Biochemist: The target is a helix-turn-helix protein from Acidaminococcaceae: MDILEKECRRIGLNIMFRRKELQMTQETLASLSGVSRSRISDIERGREVFKISSLMLIAEALQIDYRELLK

The starting minibinder is: SSQRVRLTIRARGDRVTLRSTVGGRERELVLRRDPNAPSGDLYLDLEFPLEDPGEADDAFERAVDAVHRNVSSPEDLRRAREFFHSIIDAVQ

Predicted complex (target, then binder):
Amino acid sequence: MDILEKECRRIGLNIMFRRKELQMTQETLASLSGVSRSRISDIERGREVFKISSLMLIAEALQIDYRELLK
Amino acid sequence: SSQRVRLTIRARGDRVTLRSTVGGRERELVLRRDPNAPSGDLYLDLEFPLEDPGEADDAFERAVDAVHRNVSSPEDLRRAREFFHSIIDAVQ
């Protein structure tokens, strides 16, 4: 895996980890963030290079600063 | 490629143990089990090619679920997350 692929997988894992910590489904995260469920799934799997705006909407729904999702 | 991952999660007694093998390199992390977690032993043994998205995605989701059902300390949840990151980082 190249560096971009690894970073997308890392960030996607952080999103999934936080979502499950809140006991939230992908569908609920989609509803709260305004990002489609299929796109949430792609982002969590590290399969999509996403816009920073999408990450910020997801972070707001997850009640966390988006920069924490980058760590 | 030969980049297969073995990832085990064992919840037993008051401990949760994560163990990974990537390219012959072994790592282990021991966490405190949530005393309110469902009783009984848990053993999850996953083996997957990290570069196969379908199998890898399923394995990580099952592993993350097992951690969240058995670990509640924010510190230990952070340590578990970093442990999973190390698996991704170890792939060549």
């Amino acid at each position: 895996m190249d560096i971009l692929e690894k970073e997308c997988r890392r960030i996607g894992l952080n999103i999934m980890f936080r979502r499950k910590e809140l006991q939230m489904t992908q569908e609920t995260l989609a509803s709260l963030s305004g990002v489609s469920r299929s796109r949430i799934s792609d982002i969590e799997r590290g399969r999509e290079v996403f816009k920073i705006s999408s990450l910020m909407l997801i972070a707001e729904a997850l009640q966390i600063d988006y920069r924490e999702l980058l760590k | 490629s030969s980049q297969r991952v073995r990832l085990t999660i064992r919840a037993r007694g008051d401990r949760v143990t994560l163990r990974s093998t990537v390219g012959g390199r072994e790592r282990e992390l021991v966490l405190r089990r949530d005393p309110n977690a469902p009783s009984g032993d848990l053993y999850l043994d996953l083996e997957f090619p990290l570069e196969d998205p379908g199998e890898a995605d399923d394995a990580f989701e099952r592993a993350v679920d097992a951690v969240h059902r058995n670990v509640s300390s924010p510190e230990d949840l952070r340590r578990a997350r970093e442990f999973f990151h190390s698996i991704i980082d170890a792939v060549q």

Structural biologist: The structures and binding effects are all predictions, not measurements, and may be mistaken.

Biochemist: What does L77P do to the binder?

Structural biologist: The calculation strongly disfavors it. L77, in the binder's second helix, rests against the target's F17. The mutant cannot be placed on the target with any certainty, so its contacts are unknown. Proline lacks the backbone NH that helical hydrogen bonding needs, and it probably distorts this helix.

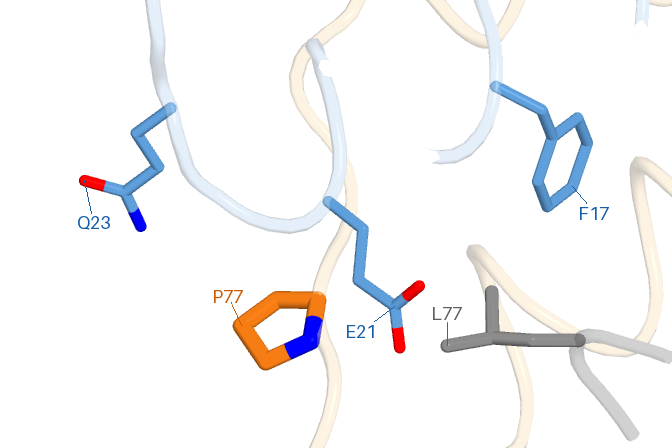
L77P overlaid on the earlier pose, with the old side chain gray, the new one orange, and target F17, E21 and Q23 blue. Dashes in these pictures mark polar contacts in a single prediction; the text counts only contacts that most of the models share.

Biochemist: And H68E, in the binder's first helix?

Structural biologist: It is disfavored. Histidine lies against the target's F17, K20 and E21 and hydrogen-bonds to the F17 backbone. Glutamate keeps those neighbors but loses the bond, and binder L77 leaves F17. Despite gains elsewhere, a carboxylate seems poorly suited to a spot between an aromatic ring and another acid.

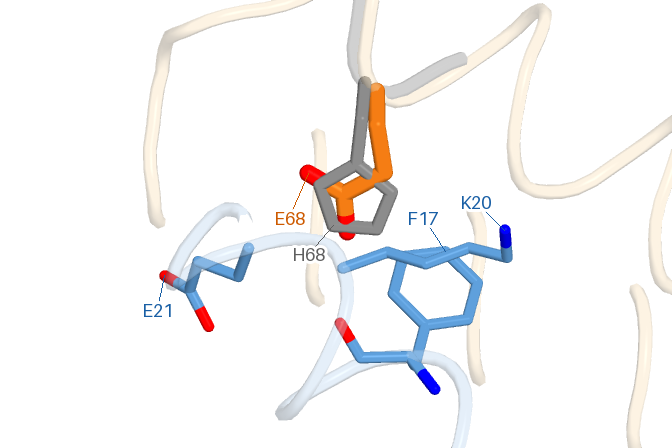
H68E with target F17, K20 and E21.

Biochemist: How about H68F at the same position?

Structural biologist: The calculation favors this mutant, which becomes the reference. Phenylalanine also gives up the hydrogen bond while touching the same three target residues, so that bond appears dispensable. An uncharged ring probably fits better against F17 and the carbon portions of K20 and E21. Nearby contacts shift too: binder A80 reaches F17 as L77 eases away, and I88 meets target L13.

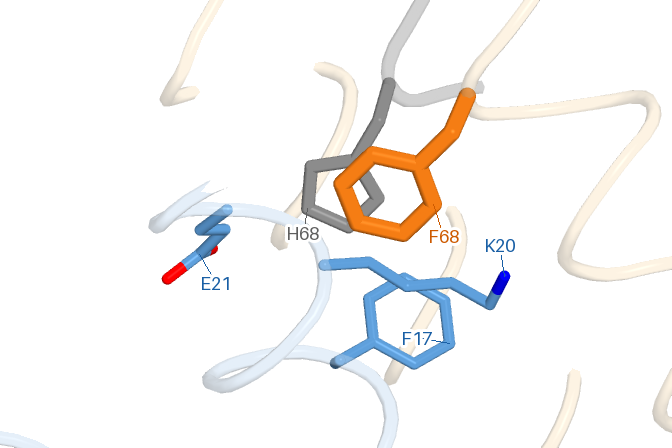
H68F beside target F17, K20 and E21.

Biochemist: What happens with L77E?

Structural biologist: That substitution is disfavored. In the reference, the leucine only grazes the target's F17 and E21. Glutamate puts a negative charge close to E21, and repulsion is the likely cost.

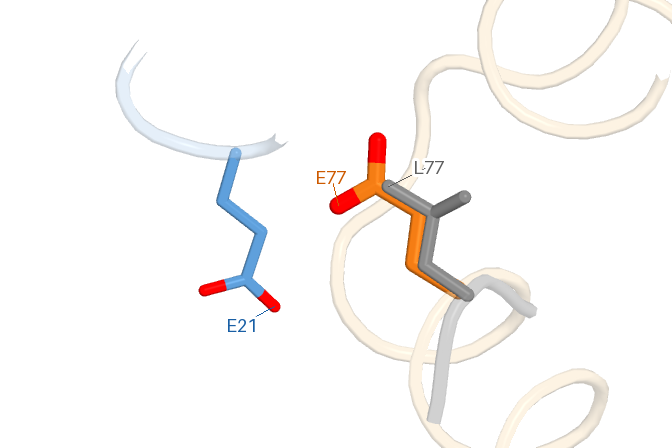
L77E with target E21.

Biochemist: And L50I, in a binder loop?

Structural biologist: The calculation is indifferent, so leucine stays. L50 leans on the target's M1, and its backbone hydrogen-bonds to R9. Isoleucine merely brushes both, suggesting that little depends on the exact fit here.

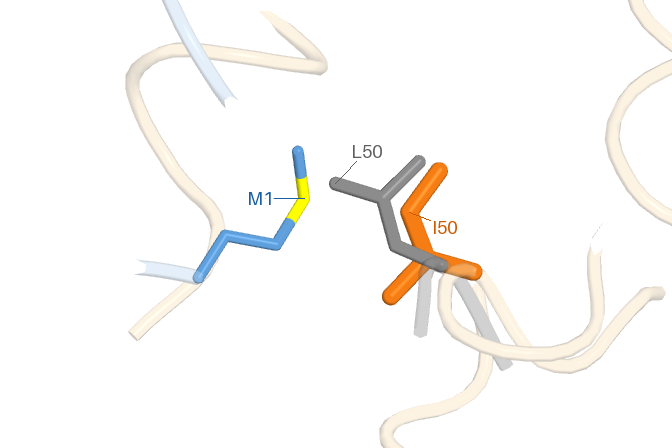
L50I with target M1.

Biochemist: What about S73D?

Structural biologist: It is favored and joins H68F in the reference. Neither serine nor aspartate makes lasting contact with the target from this loop. Elsewhere, binder D58 gains a salt bridge to target R45, and binder E61 contacts M16 and pairs with K20, while L50 lets go of M1. Aspartate might steady the start of the second helix, but the local contacts don't explain the gain.

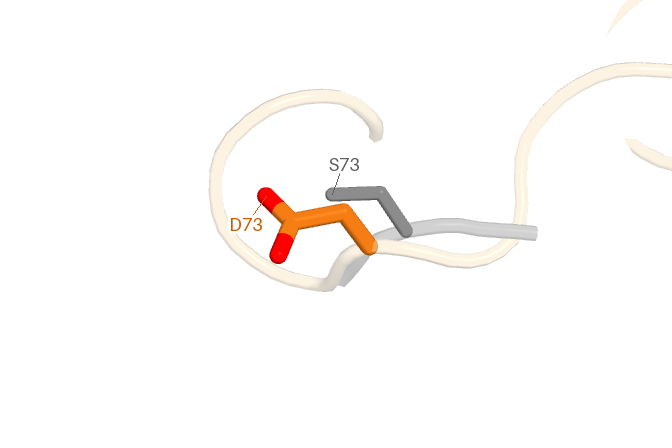
S73D, with no target residue close enough to draw.

Biochemist: How does D57Q fare, in the first helix?

Structural biologist: This is favored by the calculation and is carried forward. Aspartate forms salt bridges with the target's R45 and R47. Glutamine gives those up and lies along E44 and R45. Meanwhile binder L50 returns to M1, and the backbones of L50 and E51 hydrogen-bond to target R9. A longer, neutral side chain may be more comfortable beside the acidic E44, letting the neighboring loop settle.

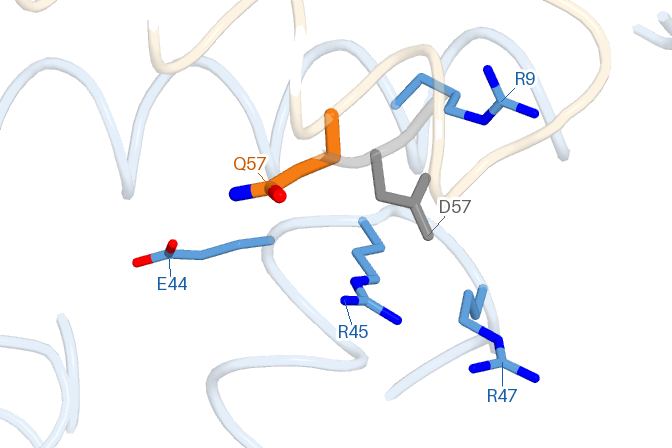
D57Q among target R9, E44, R45 and R47.

Biochemist: What does D52E change?

Structural biologist: It is neither favored nor disfavored, and is not kept. Either acid in this binder loop just skims the target's R9, so the extra length apparently adds nothing.

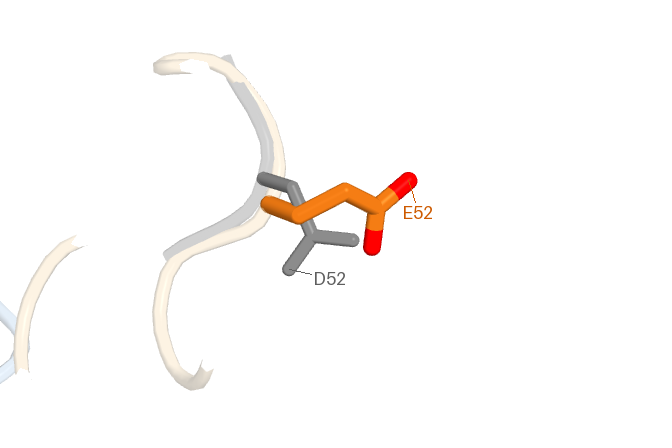
D52E, with no target residue within drawing range.

Biochemist: And R81E, in the second helix?

Structural biologist: The calculation disfavors it. Both side chains touch the target's F17, but in the mutant binder L77 loses its contact with that ring. Arginine's long chain and flat, positive tip probably make a better partner for an aromatic ring than a carboxylate does.

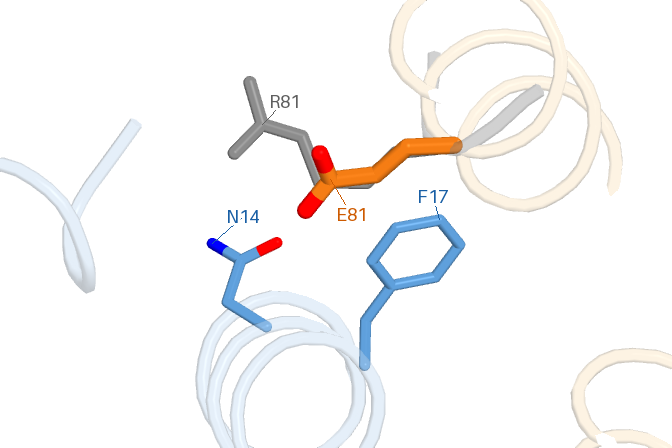
R81E with target N14 and F17.

Biochemist: Farther along that helix, what about I88K?

Structural biologist: It is heavily disfavored. Isoleucine nestles against the target's K6 and R9, whereas lysine touches L13 instead. Binder L50 and E51 lose their hold on M1 and R9, and binder E61 ends up near the like-charged target E44. A new salt bridge from binder E82 to target R10 doesn't compensate. Putting a positive charge in place of a hydrophobic group among basic residues plausibly unsettles the wider interface.

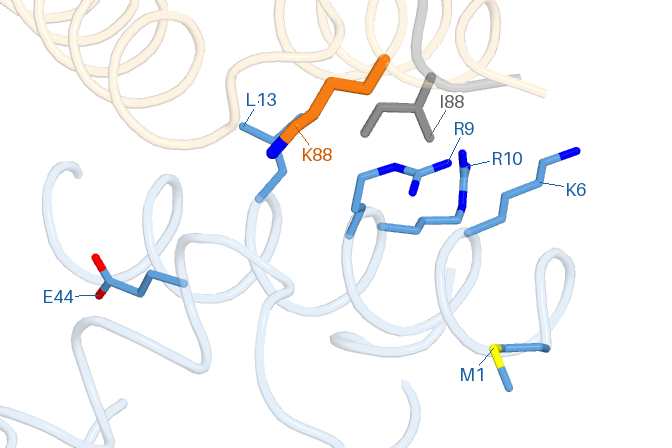
I88K amid target M1, K6, R9, R10, L13 and E44.

Biochemist: What comes of E51S?

Structural biologist: The calculation sees no real difference, and glutamate remains. The binder loop's backbone hydrogen bond to target R9 fades to a glancing contact, so that bond alone seems to matter little.

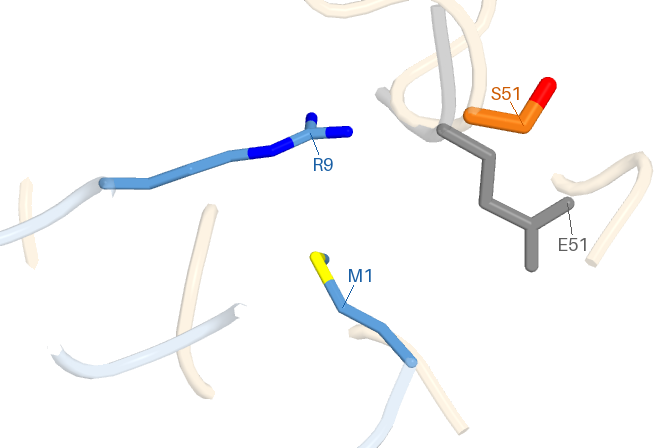
E51S with target M1 and R9.

Biochemist: And P53T, at the start of the first helix?

Structural biologist: That is about even with the reference, which stays unchanged. Proline touches the target's R9 and R47. Threonine keeps only R47, and binder E51 loses its bond to R9. This edge of the interface looks tolerant.

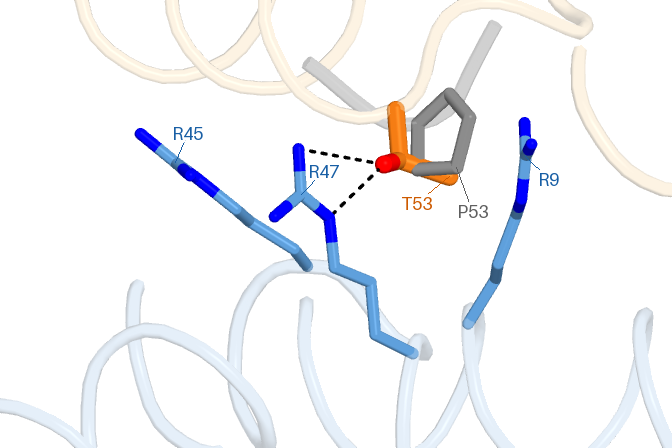
P53T with target R9, R45 and R47.

Biochemist: What about D34A?

Structural biologist: It has no appreciable effect in the calculation and is dropped. This binder loop position has no consistent contact with the target as either aspartate or alanine.

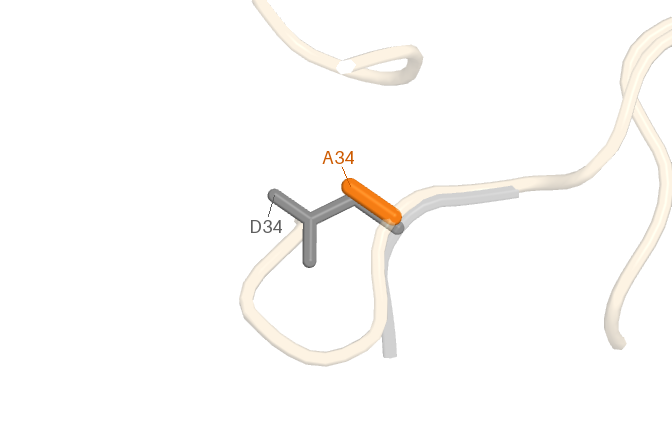
D34A, with no target residue near enough to show.

Biochemist: And Q92M, at the binder's C-terminus?

Structural biologist: The calculation disfavors it by a wide margin. Q92 makes a backbone-to-backbone hydrogen bond with the target's M1, while methionine has only a faint contact with K6. Binder E51 and P53 also lose target R9. The terminus may help position the binder, though the contacts don't fully explain why a side-chain swap costs so much.

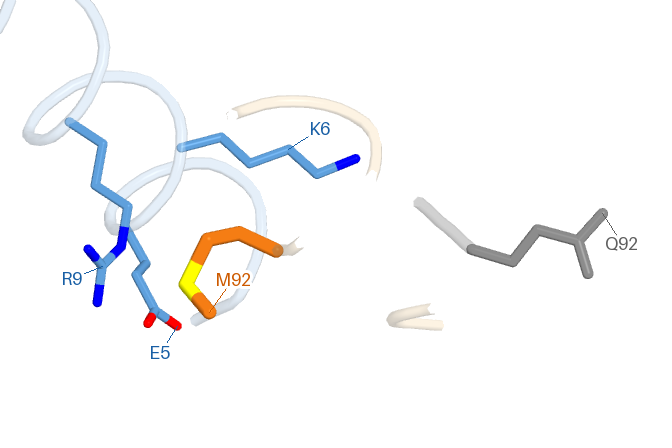
Q92M with target E5, K6 and R9, the old binder overlaid on the new pose.

Biochemist: How does H85W do, in the second helix?

Structural biologist: It comes out disfavored. Histidine sits against the target's R10 and L13 and hydrogen-bonds to N14. Tryptophan keeps R10 and reaches K71, but loses L13 and the bond. The larger ring probably cannot occupy the same polar niche.

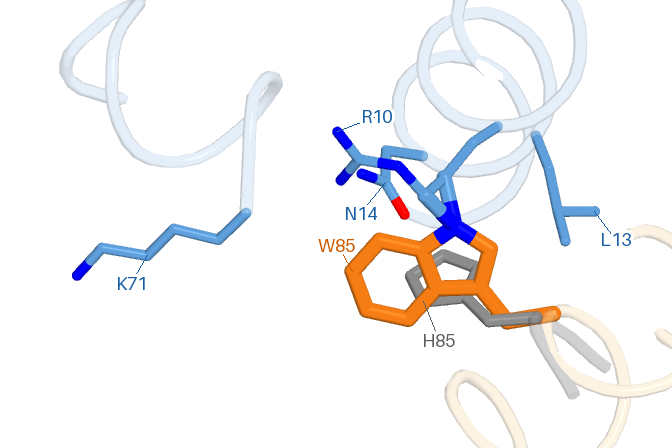
H85W with target R10, L13, N14 and K71.

Biochemist: And I88D?

Structural biologist: Aspartate is disfavored by the calculation. It trades isoleucine's packing against target K6 and R9 for a salt bridge to R9. Binder L50, E51 and P53 lose their contacts with M1, R9 and R47, respectively. Since both charges fare worse here, lysine more so, the position seems to need hydrophobic bulk against the carbon stems of those basic residues.

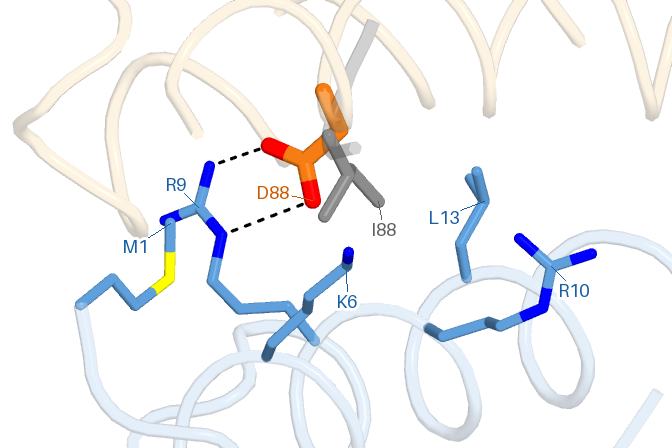
I88D amid target M1, K6, R9, R10 and L13.

Biochemist: Which design is best overall?

Structural biologist: The one carrying D57Q+H68F+S73D, which the calculation strongly favors over the start and models with a confident interface. Its sequence is: SSQRVRLTIRARGDRVTLRSTVGGRERELVLRRDPNAPSGDLYLDLEFPLEDPGEAQDAFERAVDAVFRNVSDPEDLRRAREFFHSIIDAVQ

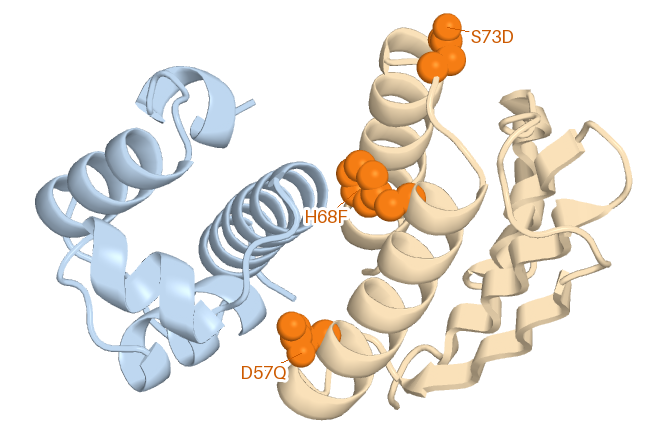
The final complex, with the target pale blue, the binder pale orange and the substituted side chains as orange spheres.

Biochemist: So what does this target want from a binder?

Structural biologist: The predictions favor surrounding the target's F17 with hydrophobic surface, supplied by binder V64, F68, L77, F84 and the long R81 side chain. Along the target's basic stretch, they favor hydrophobic I88 against K6 and R9, and a compact hydrogen-bonding ring, H85, beside N14. Binder E61 and D65 pair with target K20, and D89 with target R10, although those positions and V64 and F84 are untested.

On the binder, the predictions also prefer neutral glutamine to aspartate at 57, aspartate to serine at 73, and glutamine to methionine at 92. Positions 34 and 50 through 53 tolerate the substitutions tried. The things to avoid are proline at 77, acids at 68, 77 or 81 around target F17, tryptophan at 85, and either charge at 88, where even a new salt bridge is not predicted to repay the lost packing.